Side-chain changes in a minibinder against a molybdopterin synthase sulfur carrier subunit

The target is the sulfur carrier subunit of molybdopterin synthase from Planctomycetia. The binding site combines a largely hydrophobic set of strand residues with neighboring loops, the edge of a helix and the C-terminal tail. The binder is a 66-residue helical miniprotein. All structures, and all judgments of whether binding rises, falls or holds, are computed rather than measured.

Target sequence: MTGSGTVTVLFFAAARDAAGTAQLQLPVPEKVTLAQIQQQVLRHAGGLQPLQSLLLWAVNNQYALPATTVQPGDTVACFPPVSGG

Starting binder sequence: SPAERLYAPFLAPLKEAVKQGNKKRGYAVADILDDLYPYFKENGMRKSKTLDRMNEEMERLVKQLQ

The two are predicted to dock like this:
């Protein structure tokens, strides 16, 4: 595999436990949205599906919304809900 | 810094949980911070006084939940 076109997704605390792993490498050959990354993550780590809309997401260490652009080389972080909304 | 952007915002809900006596929420937030601290220490923040001070504050707040 010769791609420099991956996104690293990191999982913390209860999100790590639900995902069954601390990280994923996702092939992303071009710019996508965070929403598209979220969908790929849920397919690869189905244990997150019950938490889906409650998860918190960051791109390059900054909290981000689903429309945010994500590109190869970016790091996405996924955190469990802290409730109390 | 990365610590300030990801770590620091969780201190507010931890403080709120302490004020409310909400142990379940407080410990859930603390679990996130307990994961983030070693992650940042291992990823370029080993000498960060800011990260260390925030982790000390987290530990102080957790003691207040008890």
């Amino acid at each position: 595999m010769t791609g420099s076109g991956t996104v690293t997704v990191l999982f913390f605390a209860a999100a790590r436990d639900a995902a069954g792993t601390a990280q994923l490498q996702l092939p992303v050959p071009e710019k996508v949205t965070l929403a598209q990354i979220q969908q790929q993550v849920l397919r690869h780590a189905g244990g997150l599906q019950p938490l889906q809309s409650l998860l918190l997401w960051a791109v390059n260490n900054q909290y981000a919304l689903p429309a945010t652009t994500v590109q190869p080389g970016d790091t996405v972080a996924c955190f469990p809900p802290v409730s109390g909304g | 810094s990365p610590a300030e952007r990801l770590y620091a915002p969780f201190l507010a809900p931890l403080k709120e949980a302490v004020k409310q006596g909400n142990k379940k929420r407080g410990y859930a937030v603390a679990d996130i911070l307990d994961d983030l601290y070693p992650y940042f220490k291992e990823n370029g923040m080993r000498k960060s006084k800011t990260l260390d001070r925030m982790n000390e504050e987290m530990e102080r707040l957790v003691k207040q939940l008890q």

In the starting model, binder helix 1 places P2, R5, L6 and F10 along a target surface formed by L56, N61, Y63, F79 and V82. Binder helix 2 runs from the target's tail, which R25 and V29 contact, past I32, D35 and L36 to Y39, which rests on target L10 and F12. Each design is made from the best one so far, called the current lead, and is compared with it.

Design 1. The Y39->F variant looks like a much worse binder in the prediction than the current lead, here the starting sequence. Binder Y39 lies against target strand residues L10 and F12, whereas the variant cannot be placed on the target with confidence. Phenylalanine keeps the ring and lacks only the hydroxyl, so that polar group may matter at this position. The tyrosine's contacts include no hydrogen bond that would explain why.

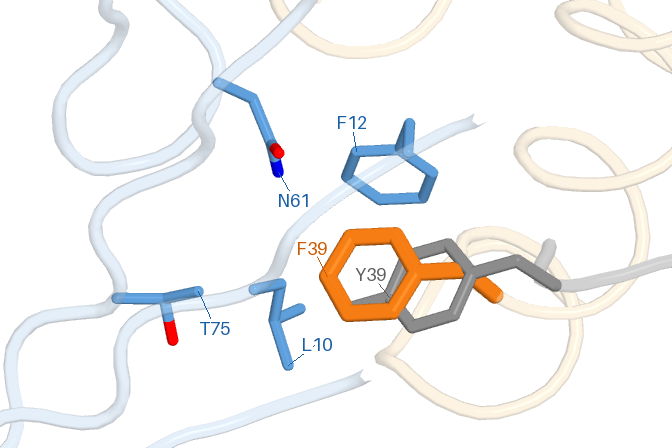
Y39->F near target L10, F12, N61 and T75, with the old side chain in gray, the new one in orange and target residues in blue. These views use one predicted model apiece and draw its polar contacts as dashes; some don't hold up in repeat predictions, and the text doesn't count them.

Design 2. Together, R25->V and Y39->L are predicted to weaken binding sharply, and no reliable complex emerges. In the lead, binder R25 hydrogen-bonds to the backbone of target V82 and lies against G84. Valine is too short for that reach and has no side-chain donor, while leucine at 39 gives up the aromatic ring that meets target L10 and F12. Either loss could be responsible.

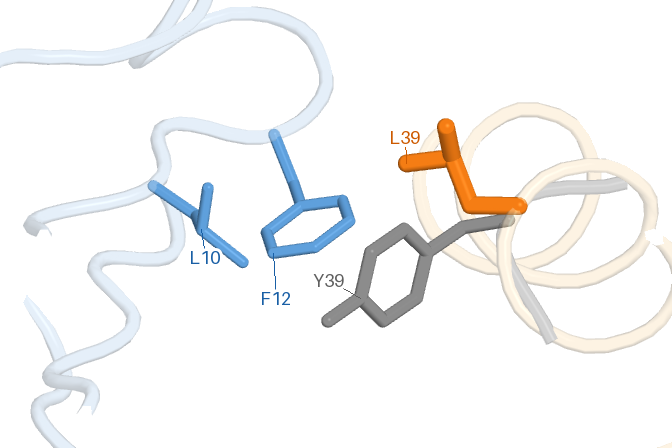
Y39->L beside target L10 and F12, with the variant overlaid on the earlier design's pose.

Design 3. F40->H and R60->K render the binder more potent at binding the target, as modelled. Binder position 40, on helix 2, only grazes target N61 with either side chain. Position 60, on helix 3, has no persistent target contact as arginine or lysine. The contacts therefore do not explain the gain, and neither change can be credited alone. Both are carried into the new lead.

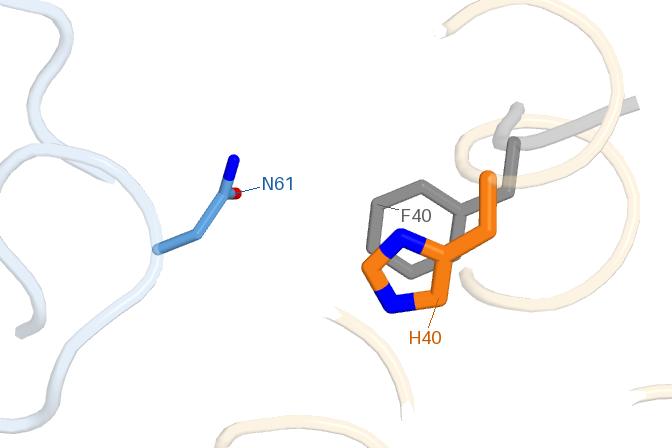
F40->H next to target N61.

Design 4. The variant with L6->M and D35->Y is dropped, as it is expected to bind far worse. Its position on the target is uncertain. In the lead, binder L6 contacts target N61, Y63 and F79, and methionine replaces its compact branch with a longer, more flexible chain. Binder D35 touches target F12, hydrogen-bonds to the backbone of A13 and forms a salt bridge with R16. Tyrosine cannot supply that charge, but this pair does not separate the two effects.

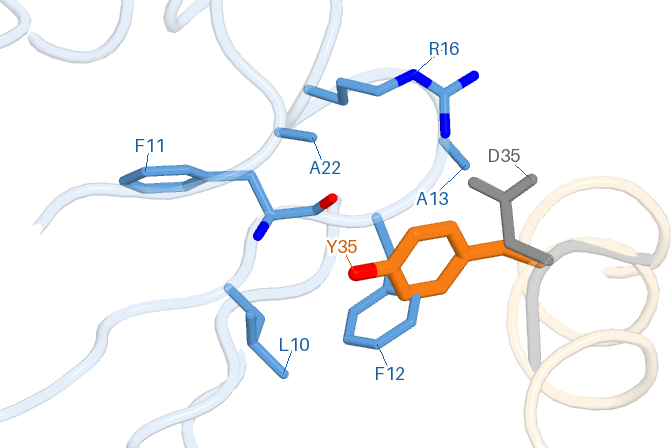
D35->Y overlaid on the earlier design's pose, with nearby target residues including F12, A13 and R16.

Design 5. Once P2->N is made, the predicted interaction with the target is severely undermined. Binder P2, at the start of helix 1, rests against target N61, and the asparagine variant has no well-defined binding mode. Proline's rigid ring may help set the end of the helix in this sequence, although one small contact is a thin explanation for so large a loss.

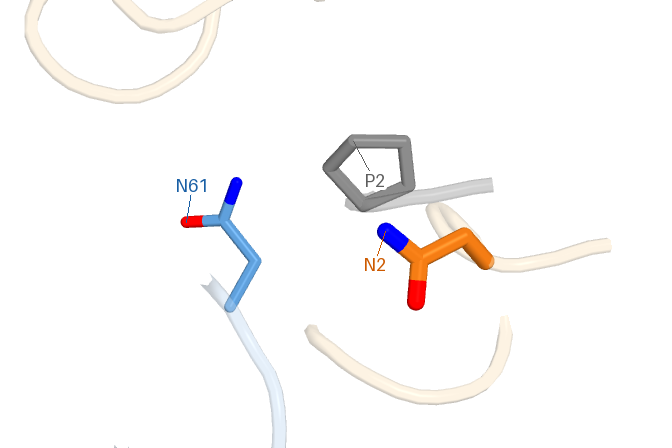
P2->N next to target N61.

Design 6. The D35->N variant looks like a far poorer binder than the current lead, and the calculation finds no dependable placement for it. Asparagine is nearly the size of aspartate and can still hydrogen-bond, but it is neutral. The likely cost is the salt bridge to target R16, perhaps along with a weaker bond to the A13 backbone. Shape alone appears insufficient at binder position 35.

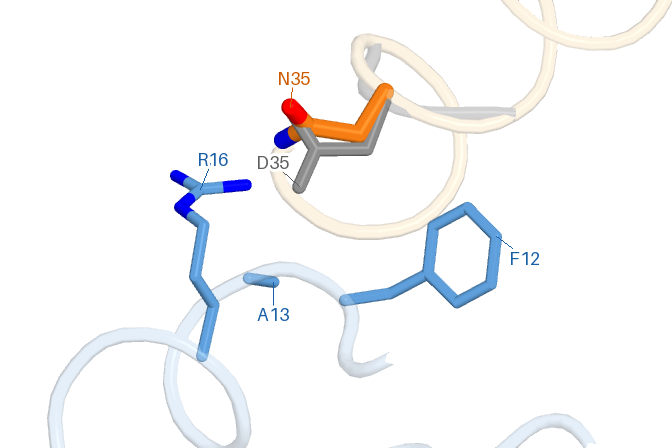
D35->N overlaid on the earlier design's pose, beside target F12, A13 and R16.

Design 7. D35->Y on its own greatly weakens computed binding, again leaving the complex unresolved. An aromatic ring might seem a reasonable partner for target F12, but it removes the charge facing R16 and adds bulk where aspartate approaches the A13 backbone. Both replacements at this position point to a need for the carboxylate. This change is also enough to account for design 4, which therefore says little about L6->M.

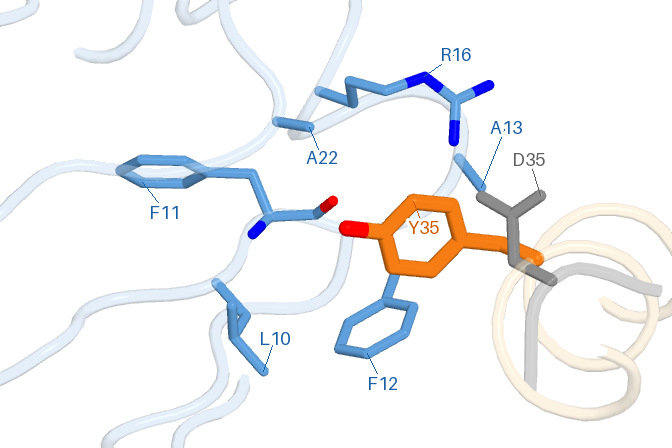
D35->Y overlaid on the earlier design's pose, among target L10, F11, F12, A13, R16 and A22.

Design 8. P2->N combined with P9->M renders the binder more potent in the prediction. Binder N2 keeps the contact with target N61, reaches Q62 and hydrogen-bonds to it. Binder M9 lies against target Y63, as P9 did. The surrounding contacts shift: binder L6 gains target A58 but loses both its contact and its backbone hydrogen bond with Y63, and binder F10 also leaves Y63. Binder P13 now meets target V82, and binder R25 meets S83.

Because P2->N alone does badly in the same lead, its benefit or harm depends on position 9. Replacing a proline within helix 1 plausibly lets the helix settle differently, bringing N2 within reach of target Q62. P9->M is not tested alone, so the gain belongs to the pair, and both changes are carried forward.

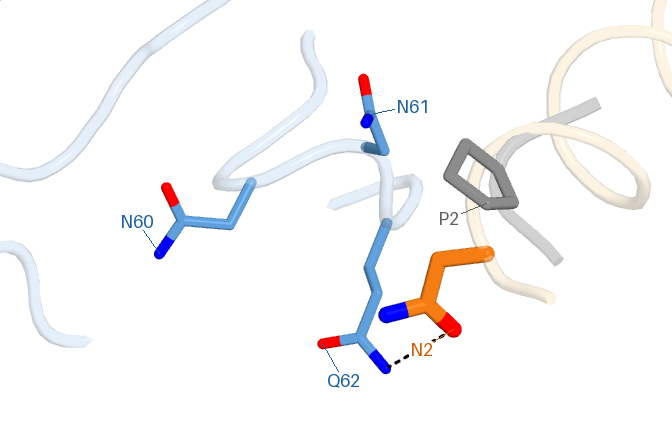
P2->N beside target N60, N61 and Q62.

Design 9. The variant with N2->P and L6->M is set aside, with much weaker predicted binding. The restored binder P2 touches only target N61, giving up the contact and hydrogen bond with Q62. Binder M6 keeps target N61 and F79 but loses A58, and binder F10 regains Y63 without offsetting the decline. The lost polar bond and a poorer fit at position 6 are both plausible causes.

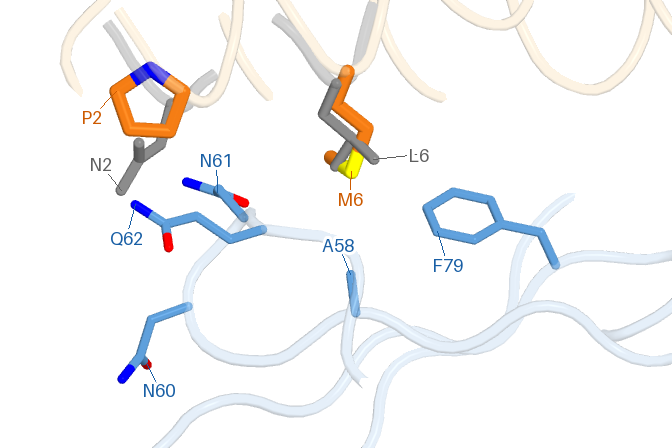
L6->M and N2->P with target A58, N60, N61, Q62 and F79.

Design 10. Once H40->Q is made, the modelled interaction is about the same as in the current lead. Glutamine, like histidine, only brushes target N61, and a new contact between binder A3 and that residue brings no clear benefit. Neither polar side chain appears to contribute much at the interface. The lead keeps H40.

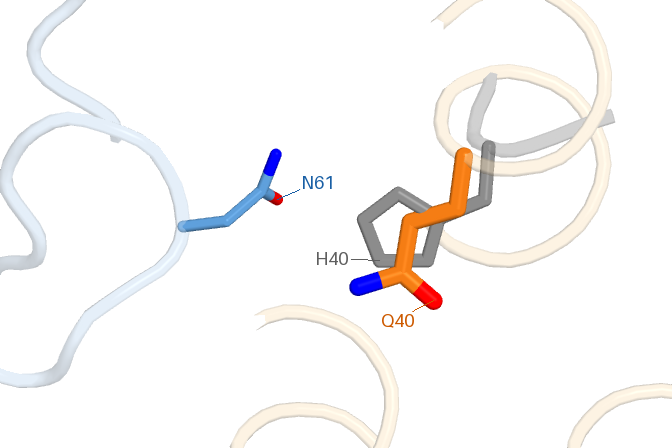
H40->Q next to target N61.

Design 11. The variant carrying L6->P and R25->Y looks like a much weaker binder, with no convincing docked arrangement in the prediction. Proline at binder position 6 removes the leucine that fits against target A58, N61 and F79, and it may distort helix 1. Tyrosine at 25 replaces an arginine that bonds to the target V82 backbone and lies along S83 and G84. Two separate parts of the interface are disturbed at once, so the loss cannot be apportioned.

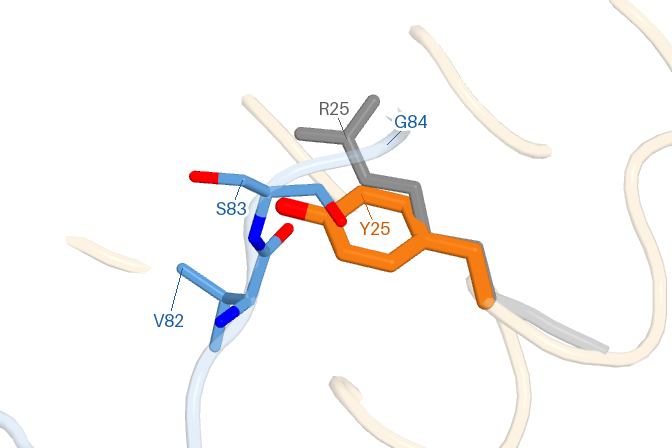
R25->Y overlaid on the earlier design's pose, near target V82, S83 and G84.

Design 12. A3->N with R25->Q is predicted to reduce binding heavily, and the binder's placement becomes unreliable. Binder A3 has only marginal contact with target N61, which makes the loss of R25 the more obvious suspect. Glutamine can donate hydrogen bonds, but it is shorter and uncharged and may not reach the target V82 backbone. An effect of asparagine on the start of helix 1 cannot be excluded.

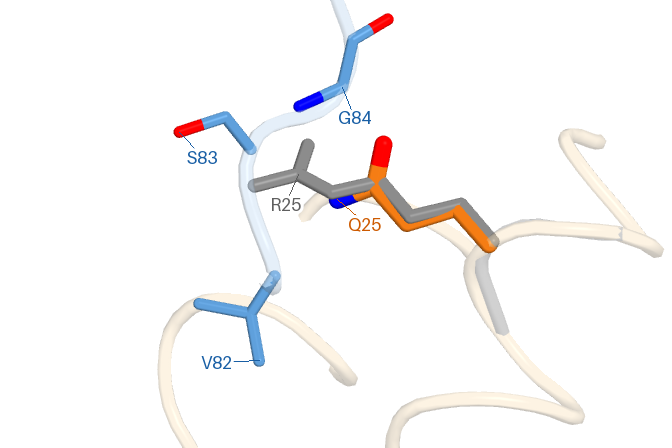
R25->Q overlaid on the earlier design's pose, near target V82, S83 and G84.

Design 13. H40->F renders the binder more potent at binding the target, according to the calculation. Where histidine hardly reaches target N61, phenylalanine now sits against it, and the larger ring probably fills this edge of the interface better. The change restores the starting residue, which itself only grazed N61 in the starting model. Its fuller contact may depend on the altered helix 1, and the result cautions against crediting histidine for design 3. F40 joins the lead.

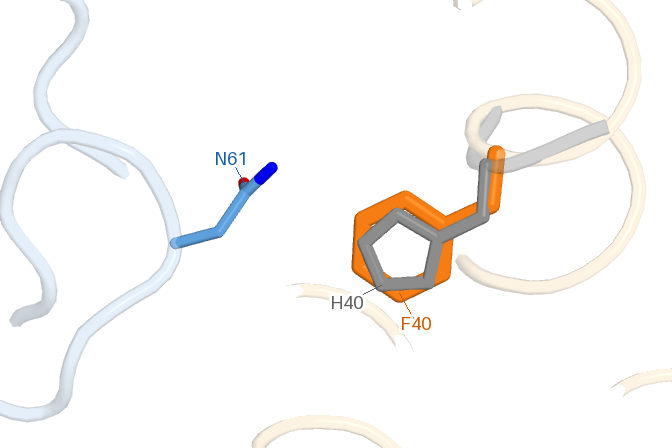
H40->F next to target N61.

Design 14. The variant with L6->R and I32->Y is rejected, since it is predicted to bind far worse. No trustworthy model of its complex results. Arginine at binder position 6 would bring a charge against the nonpolar target residues A58 and F79. Tyrosine at 32 would put a much larger ring where isoleucine fits against target F79 and P80. Either could disrupt the packing around F79.

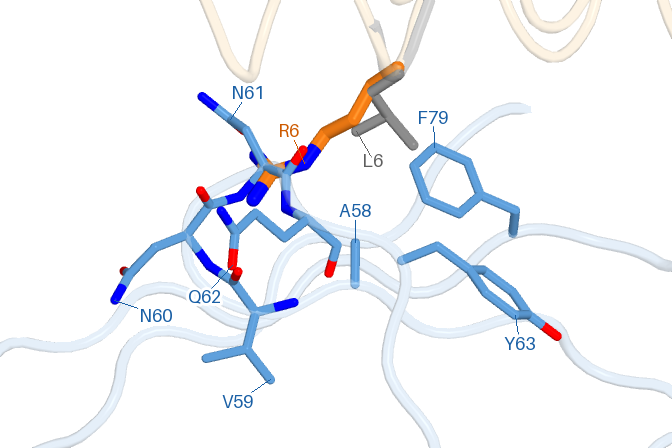
L6->R overlaid on the earlier design's pose, with target A58 through Y63 and F79.

Design 15. Once R25->E and L36->Q are made, the computed interaction is strongly undermined, and the binder has no settled position. Glutamate reverses the charge at binder position 25 and cannot donate the hydrogen bond to the target V82 backbone. Glutamine at 36 places a polar amide where leucine contacts the rings of target F12 and F79. Both look chemically mismatched, though neither is isolated.

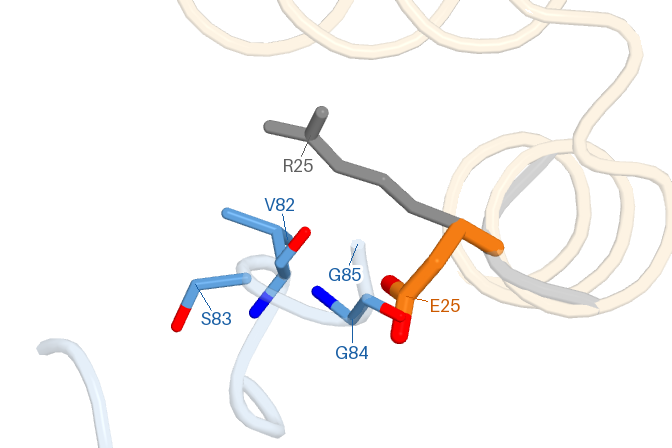
R25->E overlaid on the earlier design's pose, near target V82, S83, G84 and G85.

Design 16. The R25->Y variant looks like a worse binder than the current lead in the prediction. Binder Y25 still lies against the target tail, at V82 and S83, but the backbone hydrogen bond to V82 and the contact with G84 are gone. Binder N2 also loses its packing with target Q62. Surface contact from a ring apparently does not replace arginine's polar bond. The decline is milder than in design 11, which suggests that L6->P added to that loss, although the two leads differ at position 40.

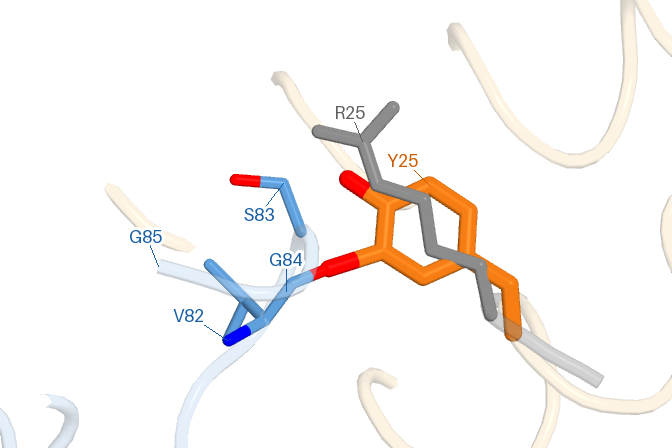
R25->Y beside target V82, S83, G84 and G85.

Design 17. L6->M together with V29->I markedly weakens predicted binding. Binder I29 contacts target V82, just as valine does. Binder M6 keeps target N61 and F79 and picks up Q62, but loses A58, as it does in design 9. The repeated loss suggests that branched leucine fits this spot better than methionine. However, L6->M is never tested alone, and the extra bulk at 29 may also contribute.

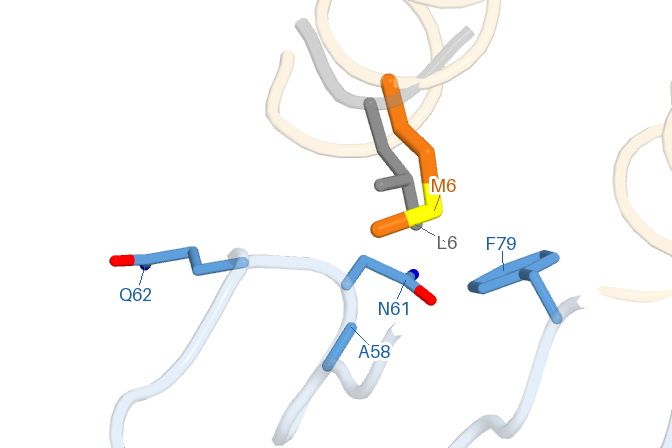
L6->M with target A58, N61, Q62 and F79.

Design 18. L6->I and L36->F render the binder far less potent in the calculation, which yields no credible bound structure. Both changes preserve hydrophobicity but alter shape. Isoleucine branches closer to the backbone and may fit less well against target A58, N61 and F79, while phenylalanine at 36 may crowd target F12 and F79. Nonpolar character alone is apparently not enough for at least one of these positions.

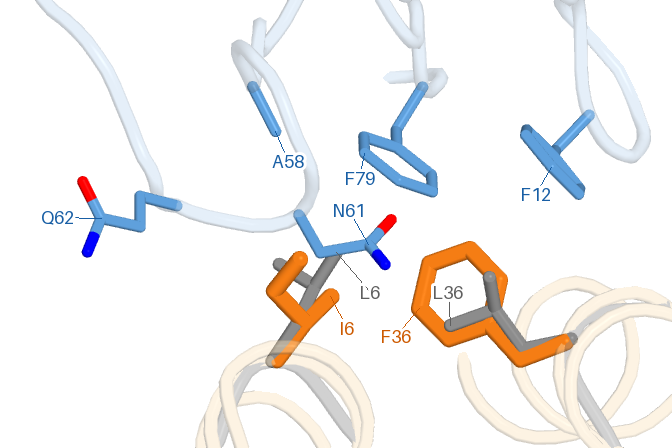
L6->I and L36->F overlaid on the earlier design's pose, with target F12, A58, N61, Q62 and F79.

The best design overall is design 13. It differs from the start by P2->N, P9->M and R60->K, with position 40 returned to phenylalanine. It is predicted to bind far better than the starting sequence, and its interface is modelled with confidence.

Final binder sequence: SNAERLYAMFLAPLKEAVKQGNKKRGYAVADILDDLYPYFKENGMRKSKTLDRMNEEMEKLVKQLQ

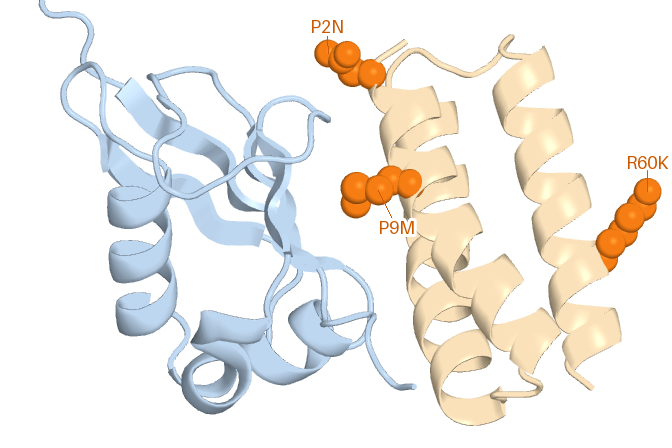
The whole final complex, with the target in pale blue, the binder in pale orange and side chains that differ from the start as orange spheres.

For this target, the predictions favor a closely fitted hydrophobic center. Binder L6, F10, I32 and L36 surround target F79, with L6 also reaching A58 and F10 reaching L56 and V82, while binder V29 covers V82. Designs that put charged, polar, bulkier or differently branched side chains at 6, 29, 32 or 36 all fare much worse, though always with a second change present. F10 is never varied.

Around that center, the predictions favor specific side chains. The best support, from single changes, is for an acidic D35 facing target R16 and the A13 backbone, for Y39 with its hydroxyl over target L10 and F12, and for the long donor R25 at the target V82 backbone. Neutralizing 35, removing the hydroxyl at 39 and replacing R25 are all best avoided. Near target N61, Q62 and Y63, the models prefer binder N2 paired with M9 and disfavor N2 while P9 remains. With that pair in place, they prefer phenylalanine to a polar side chain at 40. Binder K60 lies outside the modelled interface, and its contribution is unresolved.